Client: My target is SarZ, a bacterial HTH-type transcriptional regulator: MSLAPPAGSKLSPPSACTAARIRKVSRLVSHIFDQYLEPHGLTVTQFGVLGQIRADDGVDIGTLAERMLIDPTSLTRTIRPLERQGLIRLEPDPNDRRHRRLSLTEAGRVRLSEARAGWARGQGEIVERVGADEASALNSMLDRTIERLAR

The starting design is this 71-residue minibinder: RPSPLSREDAALFNEFYDAAEERLRAARRRGESSRRLRELRREYVDGEFYEELRRKSRAAARLLRDYLLEQ

A model of the two together, with the target as the first chain:
């Protein structure tokens, strides 16, 4: 059944709260992806970070954090384990040594490619359980919401 | 497993994804615009390579098409 609040909960935060709904969906979706990504030693968040770096080799931390809508300190904490595993490389910007640039190592590229099969299975499970039309409508609505809230 | 995408279908998805990405990376190295890259993605999913994947696995092909066109 839906997210309806328990009987007698009129004084609690309502289940209609947008933030509460998003947090519940985020936890459920992340759990599904993490199960398929766990054999590859990655969470869905780490997989996403590797993918972003792969798409934009040499991106600085500030730019990537802005793109992902998280602060740079949080991104640094997320990438630290990936660096320790030898999956990414941080190098000083040759034009400004105070800035760091991100790239994938060969090990990172291989890990990302192998993990992508796990991601595909996670996405397939979500589409199966939610329904293809509903999953597509959800993604469209989320994209519009992100665009409107990020302005 | 509850996923409709088998390990074999996911491997096919991954193989074809890597081939598409290599083409797109080559275009980026040539300096192609973001608009041109989007056009190349559409041409890829309308091409013979994609149809080969579709014949092998409709589920993998659908996922690849969605993934490429939503970039």
């Amino acid at each position: 059944m839906s997210l309806a609040p328990p009987a007698g909960s009129k004084l609690s935060p309502p289940s209609a709260c947008t933030a509460a709904r998003i947090r519940k969906v985020s936890r459920l979706v992340s759990h599904i992806f993490d199960q398929y990504l766990e054999p590859h030693g990655l969470t869905v968040t780490q997989f996403g970070v590797l993918g972003q770096i792969r798409a934009d080799d040499g991106v600085d931390i500030g730019t990537l954090a802005e793109r992902m809508l998280i602060d740079p300190t949080s991104l640094t904490r997320t990438i630290r384990p990936l660096e320790r595993q030898g999956l990414i490389r941080l190098e000083p910007d040759p034009n400004d040594r105070r800035h760091r640039r991100l790239s994938l190592t060969e090990a990172g590229r291989v890990r990302l490619s192998e993990a992508r099969a796990g991601w595909a299975r996670g996405q397939g499970e979500i589409v199966e359980r939610v329904g293809a039309d509903e999953a597509s409508a959800l993604n469209s609505m989320l994209d519009r919401t992100i665009e409107r809230l990020a302005r | 497993r509850p996923s409709p995408l088998s390990r074999e279908d996911a491997a096919l998805f991954n193989e074809f994804y890597d081939a598409a990405e290599e083409r797109l990376r080559a275009a980026r190295r040539r300096g192609e615009s973001s608009r041109r890259l989007r056009e190349l993605r559409r041409e890829y999913v309308d091409g013979e390579f994609y149809e080969e994947l579709r014949r092998k696995s409709r589920a993998a092909a659908r996922l690849l098409r969605d993934y490429l066109l939503e970039q």

How does it sit?

Consultant: All structures and binding effects here are computed, not measured. The binder's opening loop lies along the target's Ala120 to Glu128, and its first helix covers Ser113 to Arg121 and reaches Arg54. Its fourth helix adds Leu63 and Tyr67, both against the target's Trp119.

Client: The first mutant is N14A with D18Y. The binder's Asn14 and Asp18 both hydrogen-bond to the target's Ser113, and at Arg116 they add a hydrogen bond and a salt bridge, respectively. Does the pair raise, lower or preserve binding?

Consultant: It lowers predicted binding, and no reliable pose emerges. Trading a charged side chain for a bulky ring may be costly, but I can't separate the two replacements.

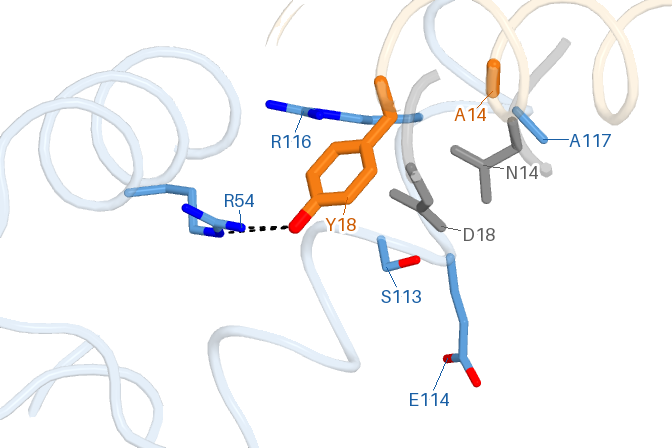
N14A and D18Y near the target's Ser113 and Arg116, with old side chains gray, new ones orange and target residues blue. Dashes in these pictures mark polar contacts in a single prediction; the text follows the consensus of the predictions, so the two can differ.

Client: Take R1Q with L63A. The binder's Arg1 grazes the target's Tyr36, while Leu63 rests on Trp119, Ala120 and Gln123. Where does this mutant land relative to the running best, still the starting design?

Consultant: Below it in the predictions, with its placement uncertain. Alanine is probably too short to cover the patch that leucine fills.

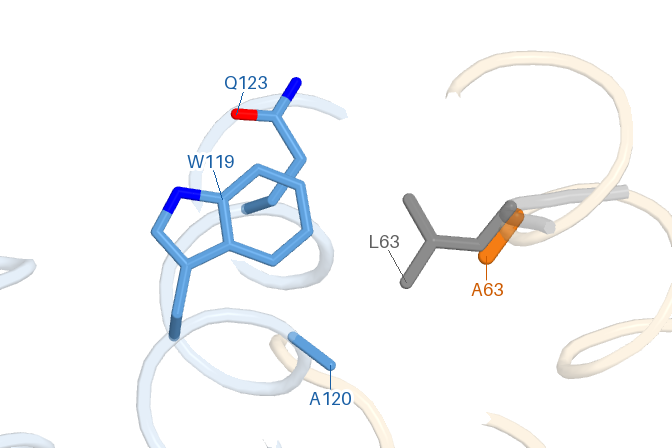
L63A beside the target's Trp119, Ala120 and Gln123.

Client: Do P2L and N14H favour or disfavour binding? The binder's Pro2 only brushes the target's Tyr36 and Glu128, and Asn14 bonds to Ser113 and Arg116.

Consultant: They disfavour it in the model, which finds no dependable arrangement. A histidine ring may be too large so close to the target's helix.

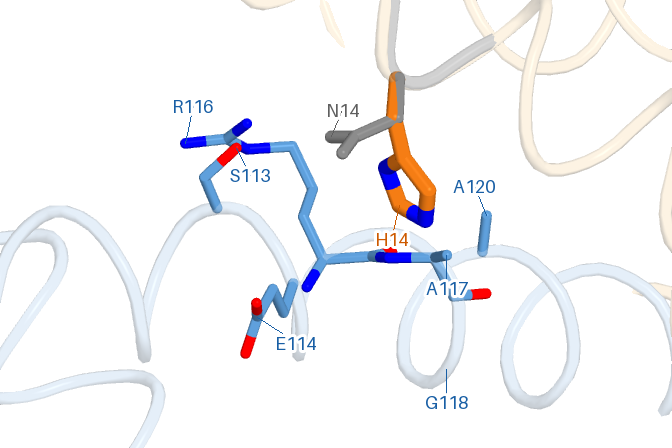
N14H near the target's Ser113, Arg116 and Ala117.

Client: The binder's Ser3 touches the target's Tyr36 and Arg121, hydrogen-bonding to the latter's backbone, while Ser6 skims Arg121. If I introduce S3R and S6T, does binding go down?

Consultant: Yes, predicted binding drops, and the pose is unresolved. Another positive charge beside the target's Arg121 could be unwelcome.

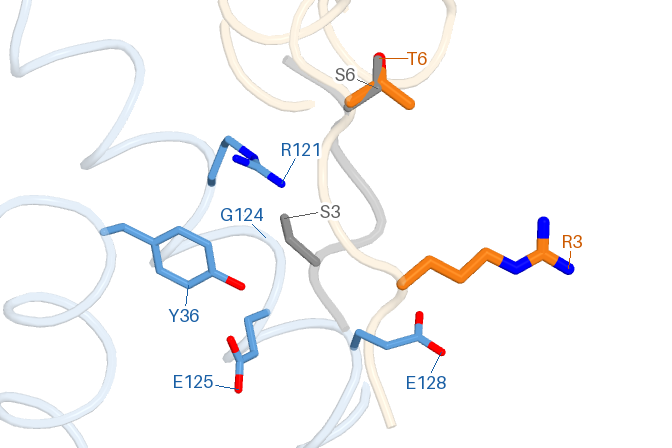
S3R and S6T with the target's Tyr36 and Arg121.

Client: Are S6A and L63N tolerated without loss of affinity? They replace the binder's Ser6, at the fringe of the target's Arg121, and Leu63, on Trp119, Ala120 and Gln123.

Consultant: No, computed affinity is lost, and no clear binding mode appears. A polar amide is plausibly a poor substitute for leucine on this largely nonpolar patch.

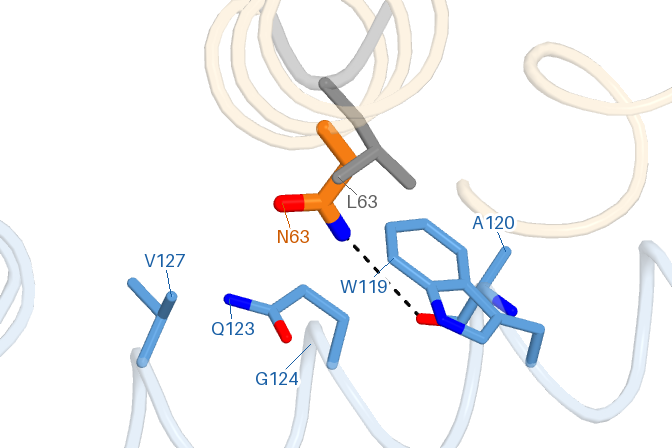
L63N beside the target's Trp119, Ala120 and Gln123.

Client: What happens to affinity with S6E and A10L? The binder's Ser6 hardly meets the target's Arg121, whereas Ala10 sits against both Ala117 and Arg121.

Consultant: Predicted affinity falls, without a trustworthy pose. Glutamate ought to suit a nearby arginine, so I suspect leucine crowds the gap between the helices.

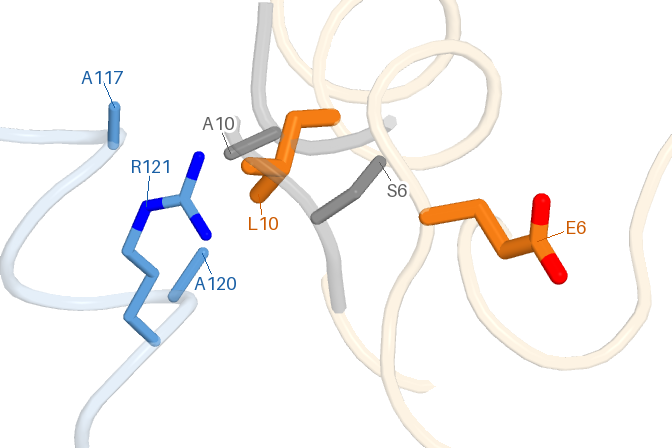
A10L and S6E near the target's Ala117, Ala120 and Arg121.

Client: Now N14H with R25E. The binder's Asn14 bonds to the target's Ser113 and Arg116, and Arg25 lies against Arg54 despite their matching charges. Is binding raised, lowered or preserved?

Consultant: Lowered, by prediction, with no settled placement. Reversing the charge looks sensible, but any benefit may be masked by the histidine, which both N14H mutants share.

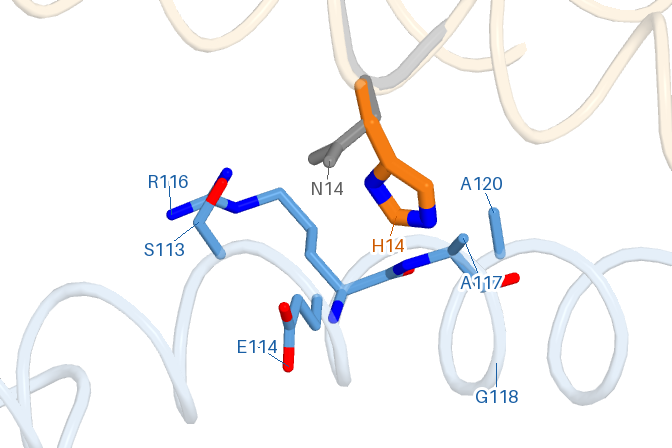
N14H beside the target's Ser113, Arg116 and Ala117.

Client: Consider A10G with F13Y. The binder's Ala10 contacts the target's Ala117 and Arg121, and Phe13 lies on Arg116, Trp119 and Ala120. Where does this mutant land?

Consultant: Above the running best in the predictions, so both replacements carry forward. The binder's Tyr13 keeps phenylalanine's partners, while Gly10 makes only glancing contact. Asn14 now meets the target's Ala117, and Leu63 and Tyr67 leave Trp119. Glycine may let the helix settle closer, though tyrosine could equally be responsible.

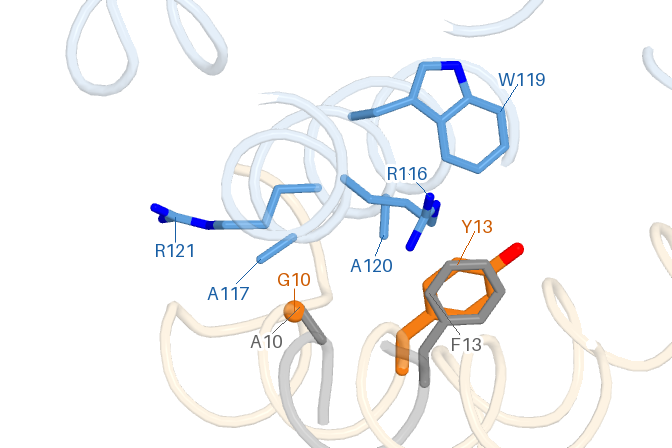
F13Y and A10G with the target's Arg116, Ala117, Trp119, Ala120 and Arg121.

Client: In this running best, the binder's Arg1 lies against the target's like-charged Arg129, and Tyr17 rests on Arg116. Do R1F and Y17M favour or disfavour binding?

Consultant: They strongly disfavour it in the model, leaving no credible pose. An aromatic ring offers arginine a flat face that flexible methionine lacks, which might explain it, though R1F may contribute.

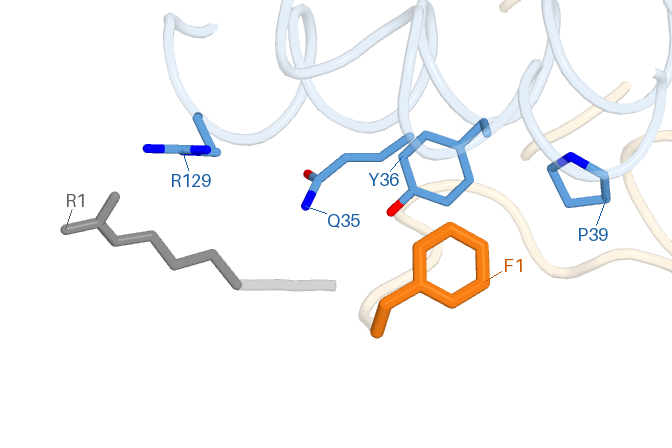
R1F near the target's Tyr36 and Arg129.

Client: The binder's Pro4 sits on the target's Gly124 and Glu128, and Asn14 bonds to Ser113 and Arg116 while touching Ala117. If I introduce P4L and N14A, does binding go down?

Consultant: No, predicted binding goes up sharply, and this becomes the running best. The binder's Leu4 lies against the target's Gly124, Val127 and Glu128 and forms a backbone-to-backbone hydrogen bond with Gly124. Unlike proline, leucine has a backbone NH to donate, which may help. Ala14 nestles against the target's Arg116 and Ala117.

Elsewhere, the binder's Arg25 gains a hydrogen bond to the backbone of the target's Arg54, Ser3 loses one to Tyr36, and Asp18 loses its salt bridge to Arg116. Neither replacement is isolated, but asparagine's bonds appear dispensable here, casting more suspicion on D18Y in the first mutant.

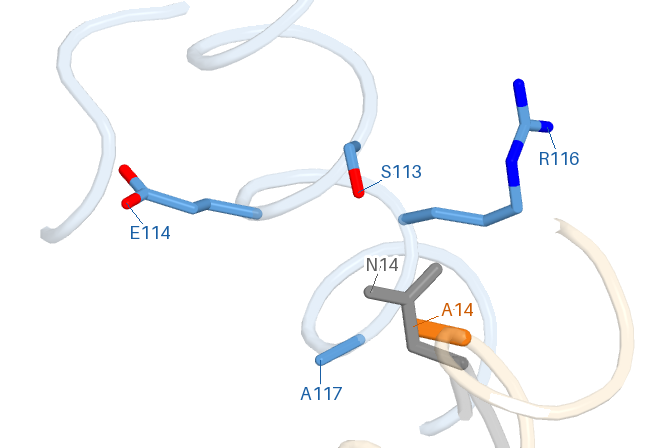
N14A beside the target's Ser113, Arg116 and Ala117.

Client: Are L5F and L63K tolerated? The binder's Leu5 lies on the target's Ala120 and Arg121, with its backbone hydrogen-bonded to Arg121, and Leu63 touches Ala120 and Gln123.

Consultant: No, much of the predicted affinity is lost, and the pose is indeterminate. Phenylalanine may overfill leucine's space, and lysine brings a charge to a spot that seems to prefer hydrocarbon.

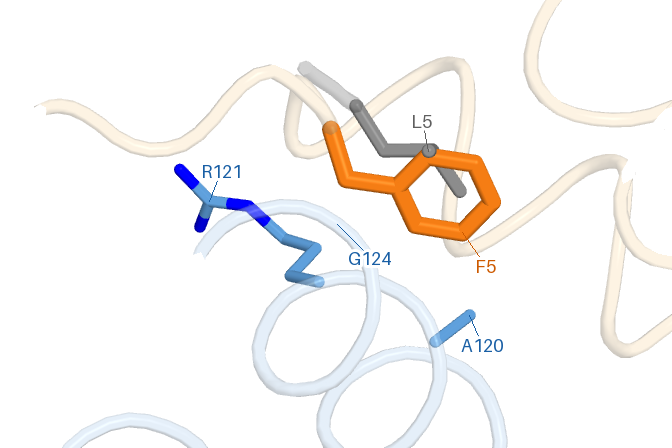
L5F near the target's Ala120, Arg121 and Gly124.

Client: What happens to affinity with P2Y and L5Y? The binder's Pro2 just reaches the target's Glu128, and Leu5 sits on Ala120 and Arg121.

Consultant: Computed affinity falls steeply, with no convincing placement. Both mutants with a ring at binder position 5 fare badly, suggesting limited room, although each carries a second replacement.

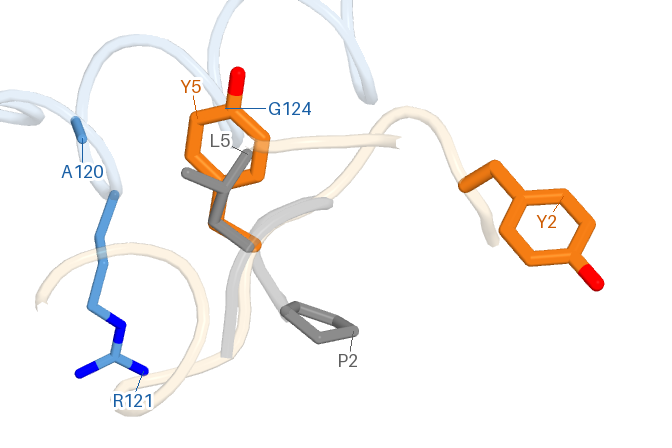
L5Y and P2Y with the target's Ala120, Arg121 and Gly124.

Client: Try L4Y with R25K. The binder's Leu4 contacts the target's Gly124, Val127 and Glu128, and Arg25 leans on Arg54 and bonds to its backbone. Does the pair raise, lower or preserve binding?

Consultant: It lowers predicted binding greatly, and no firm pose results. Tyrosine may be too bulky against the target's Gly124, or lysine may fail to reproduce arginine's hydrogen bond.

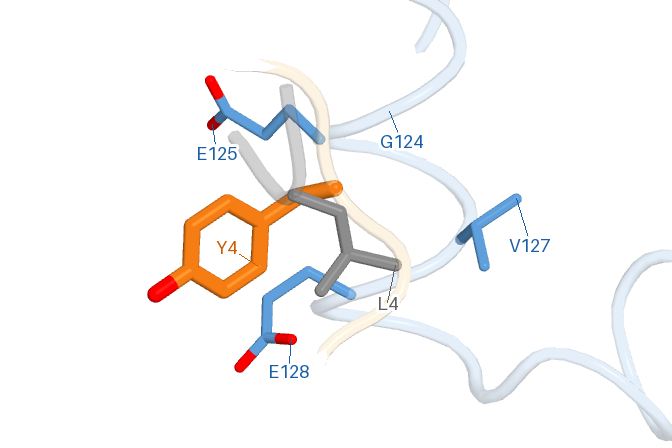
L4Y beside the target's Gly124, Val127 and Glu128.

Client: Where do R1S and S3Y land? The binder's Arg1 now forms a salt bridge with the target's Glu128, while Ser3 touches Glu125 and hydrogen-bonds to the backbone at Arg121 and Glu125.

Consultant: Above the running best in the predictions, so both are kept. The binder's Ser1 hydrogen-bonds to the target's Glu128, Tyr3 spreads over Val127, Glu128 and Ala132, and Glu22 gains a salt bridge with Arg54. The ring's broader nonpolar contact may outweigh the lost bonds, but the credit belongs to the pair.

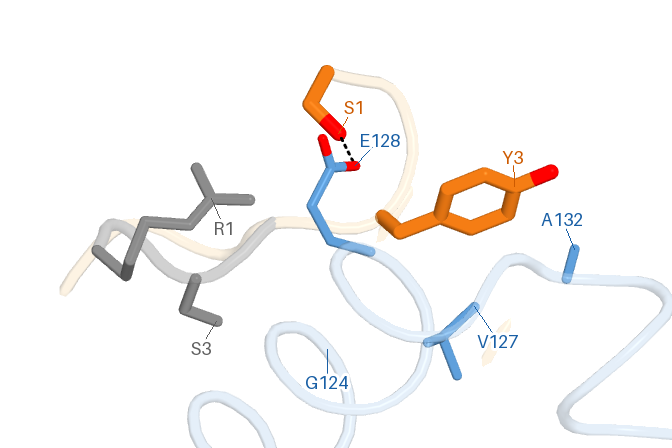
S3Y and R1S with the target's Val127, Glu128 and Ala132.

Client: Do R25Q and D66F favour or disfavour binding? The binder's Arg25 is near the target's like-charged Arg54, and Asp66 has no consistent partner.

Consultant: They disfavour it in the model, so the running best stands. The binder's Gln25 only brushes the target's Arg54 and Ala55, while Phe66 lies against Val127, Ala135 and Ser136. Tyr3 and Leu63 both reach the target's Gly124, and Tyr3 gains a backbone hydrogen bond to Glu128, but Ser1 loses its bond there. These mostly added contacts don't explain the decline.

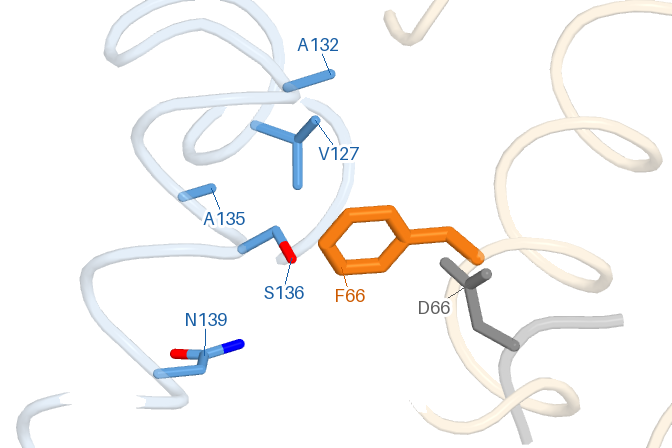
D66F near the target's Val127, Ala135 and Ser136.

Client: The binder's Ala14 sits against the target's Arg116 and Ala117, and Leu63 against Ala120 and Gln123. If I introduce A14L and L63S, does binding go down?

Consultant: Yes, predicted binding drops a long way, with no reliable pose. Leucine may crowd position 14, as histidine seemed to, while serine gives up nonpolar coverage at 63.

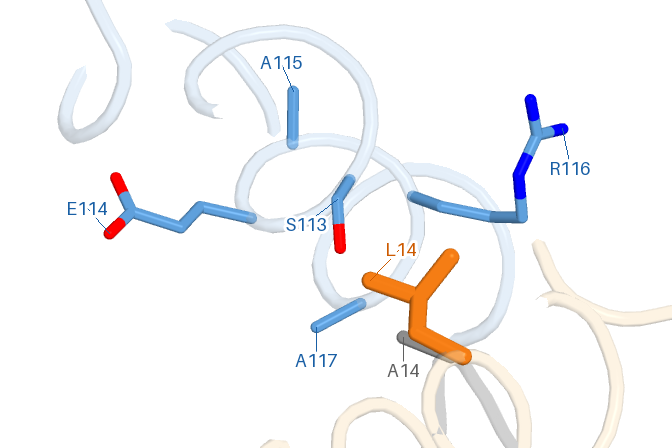
A14L beside the target's Ser113, Arg116 and Ala117.

Client: Which design is best overall?

Consultant: The one carrying R1S, S3Y, P4L, A10G, F13Y and N14A. It is predicted to bind far better than the start, with a confidently modelled interface: SPYLLSREDGALYAEFYDAAEERLRAARRRGESSRRLRELRREYVDGEFYEELRRKSRAAARLLRDYLLEQ

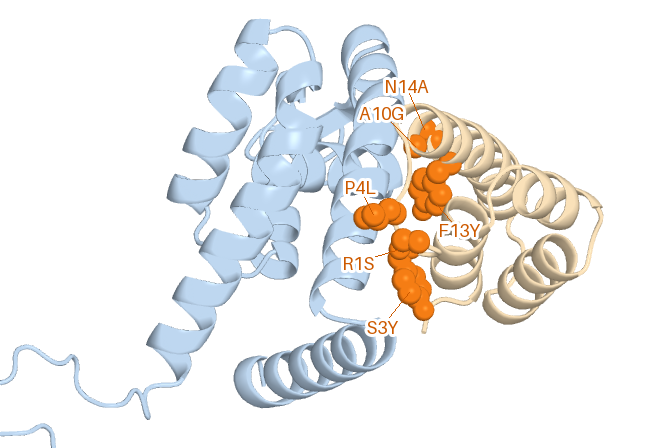
The whole final complex, with the target pale blue, the binder pale orange and side chains that differ from the start as orange spheres.

Client: So what does this target want from a binder?

Consultant: The predictions favour close packing along its helical surface from Ser113 to Ala132. In the binder's loop, that means tyrosine at 3 over the target's Val127 and Ala132, leucine at 4 by Glu125 and Glu128, and leucine at 5 on Ala120 and Arg121. In the first helix, they favour small residues at 10 and 14, facing the target's Ala117, and aromatic rings at 13 and 17 against Arg116. Leucine at 63 covers the target's Ala120 and Gln123. Polar contacts line the edges, pairing the binder's Ser1, Asp18 and Glu22 with the target's Glu128, Ser113 and Arg54, respectively.

They argue against rings at binder positions 4, 5 and 18, bulk at 10 or 14, and small, polar or charged substitutes at 63. No mutant replacing the binder's Arg25 is predicted to improve, despite the like charge nearby. Since every mutant pairs two replacements, each single-position preference remains an inference.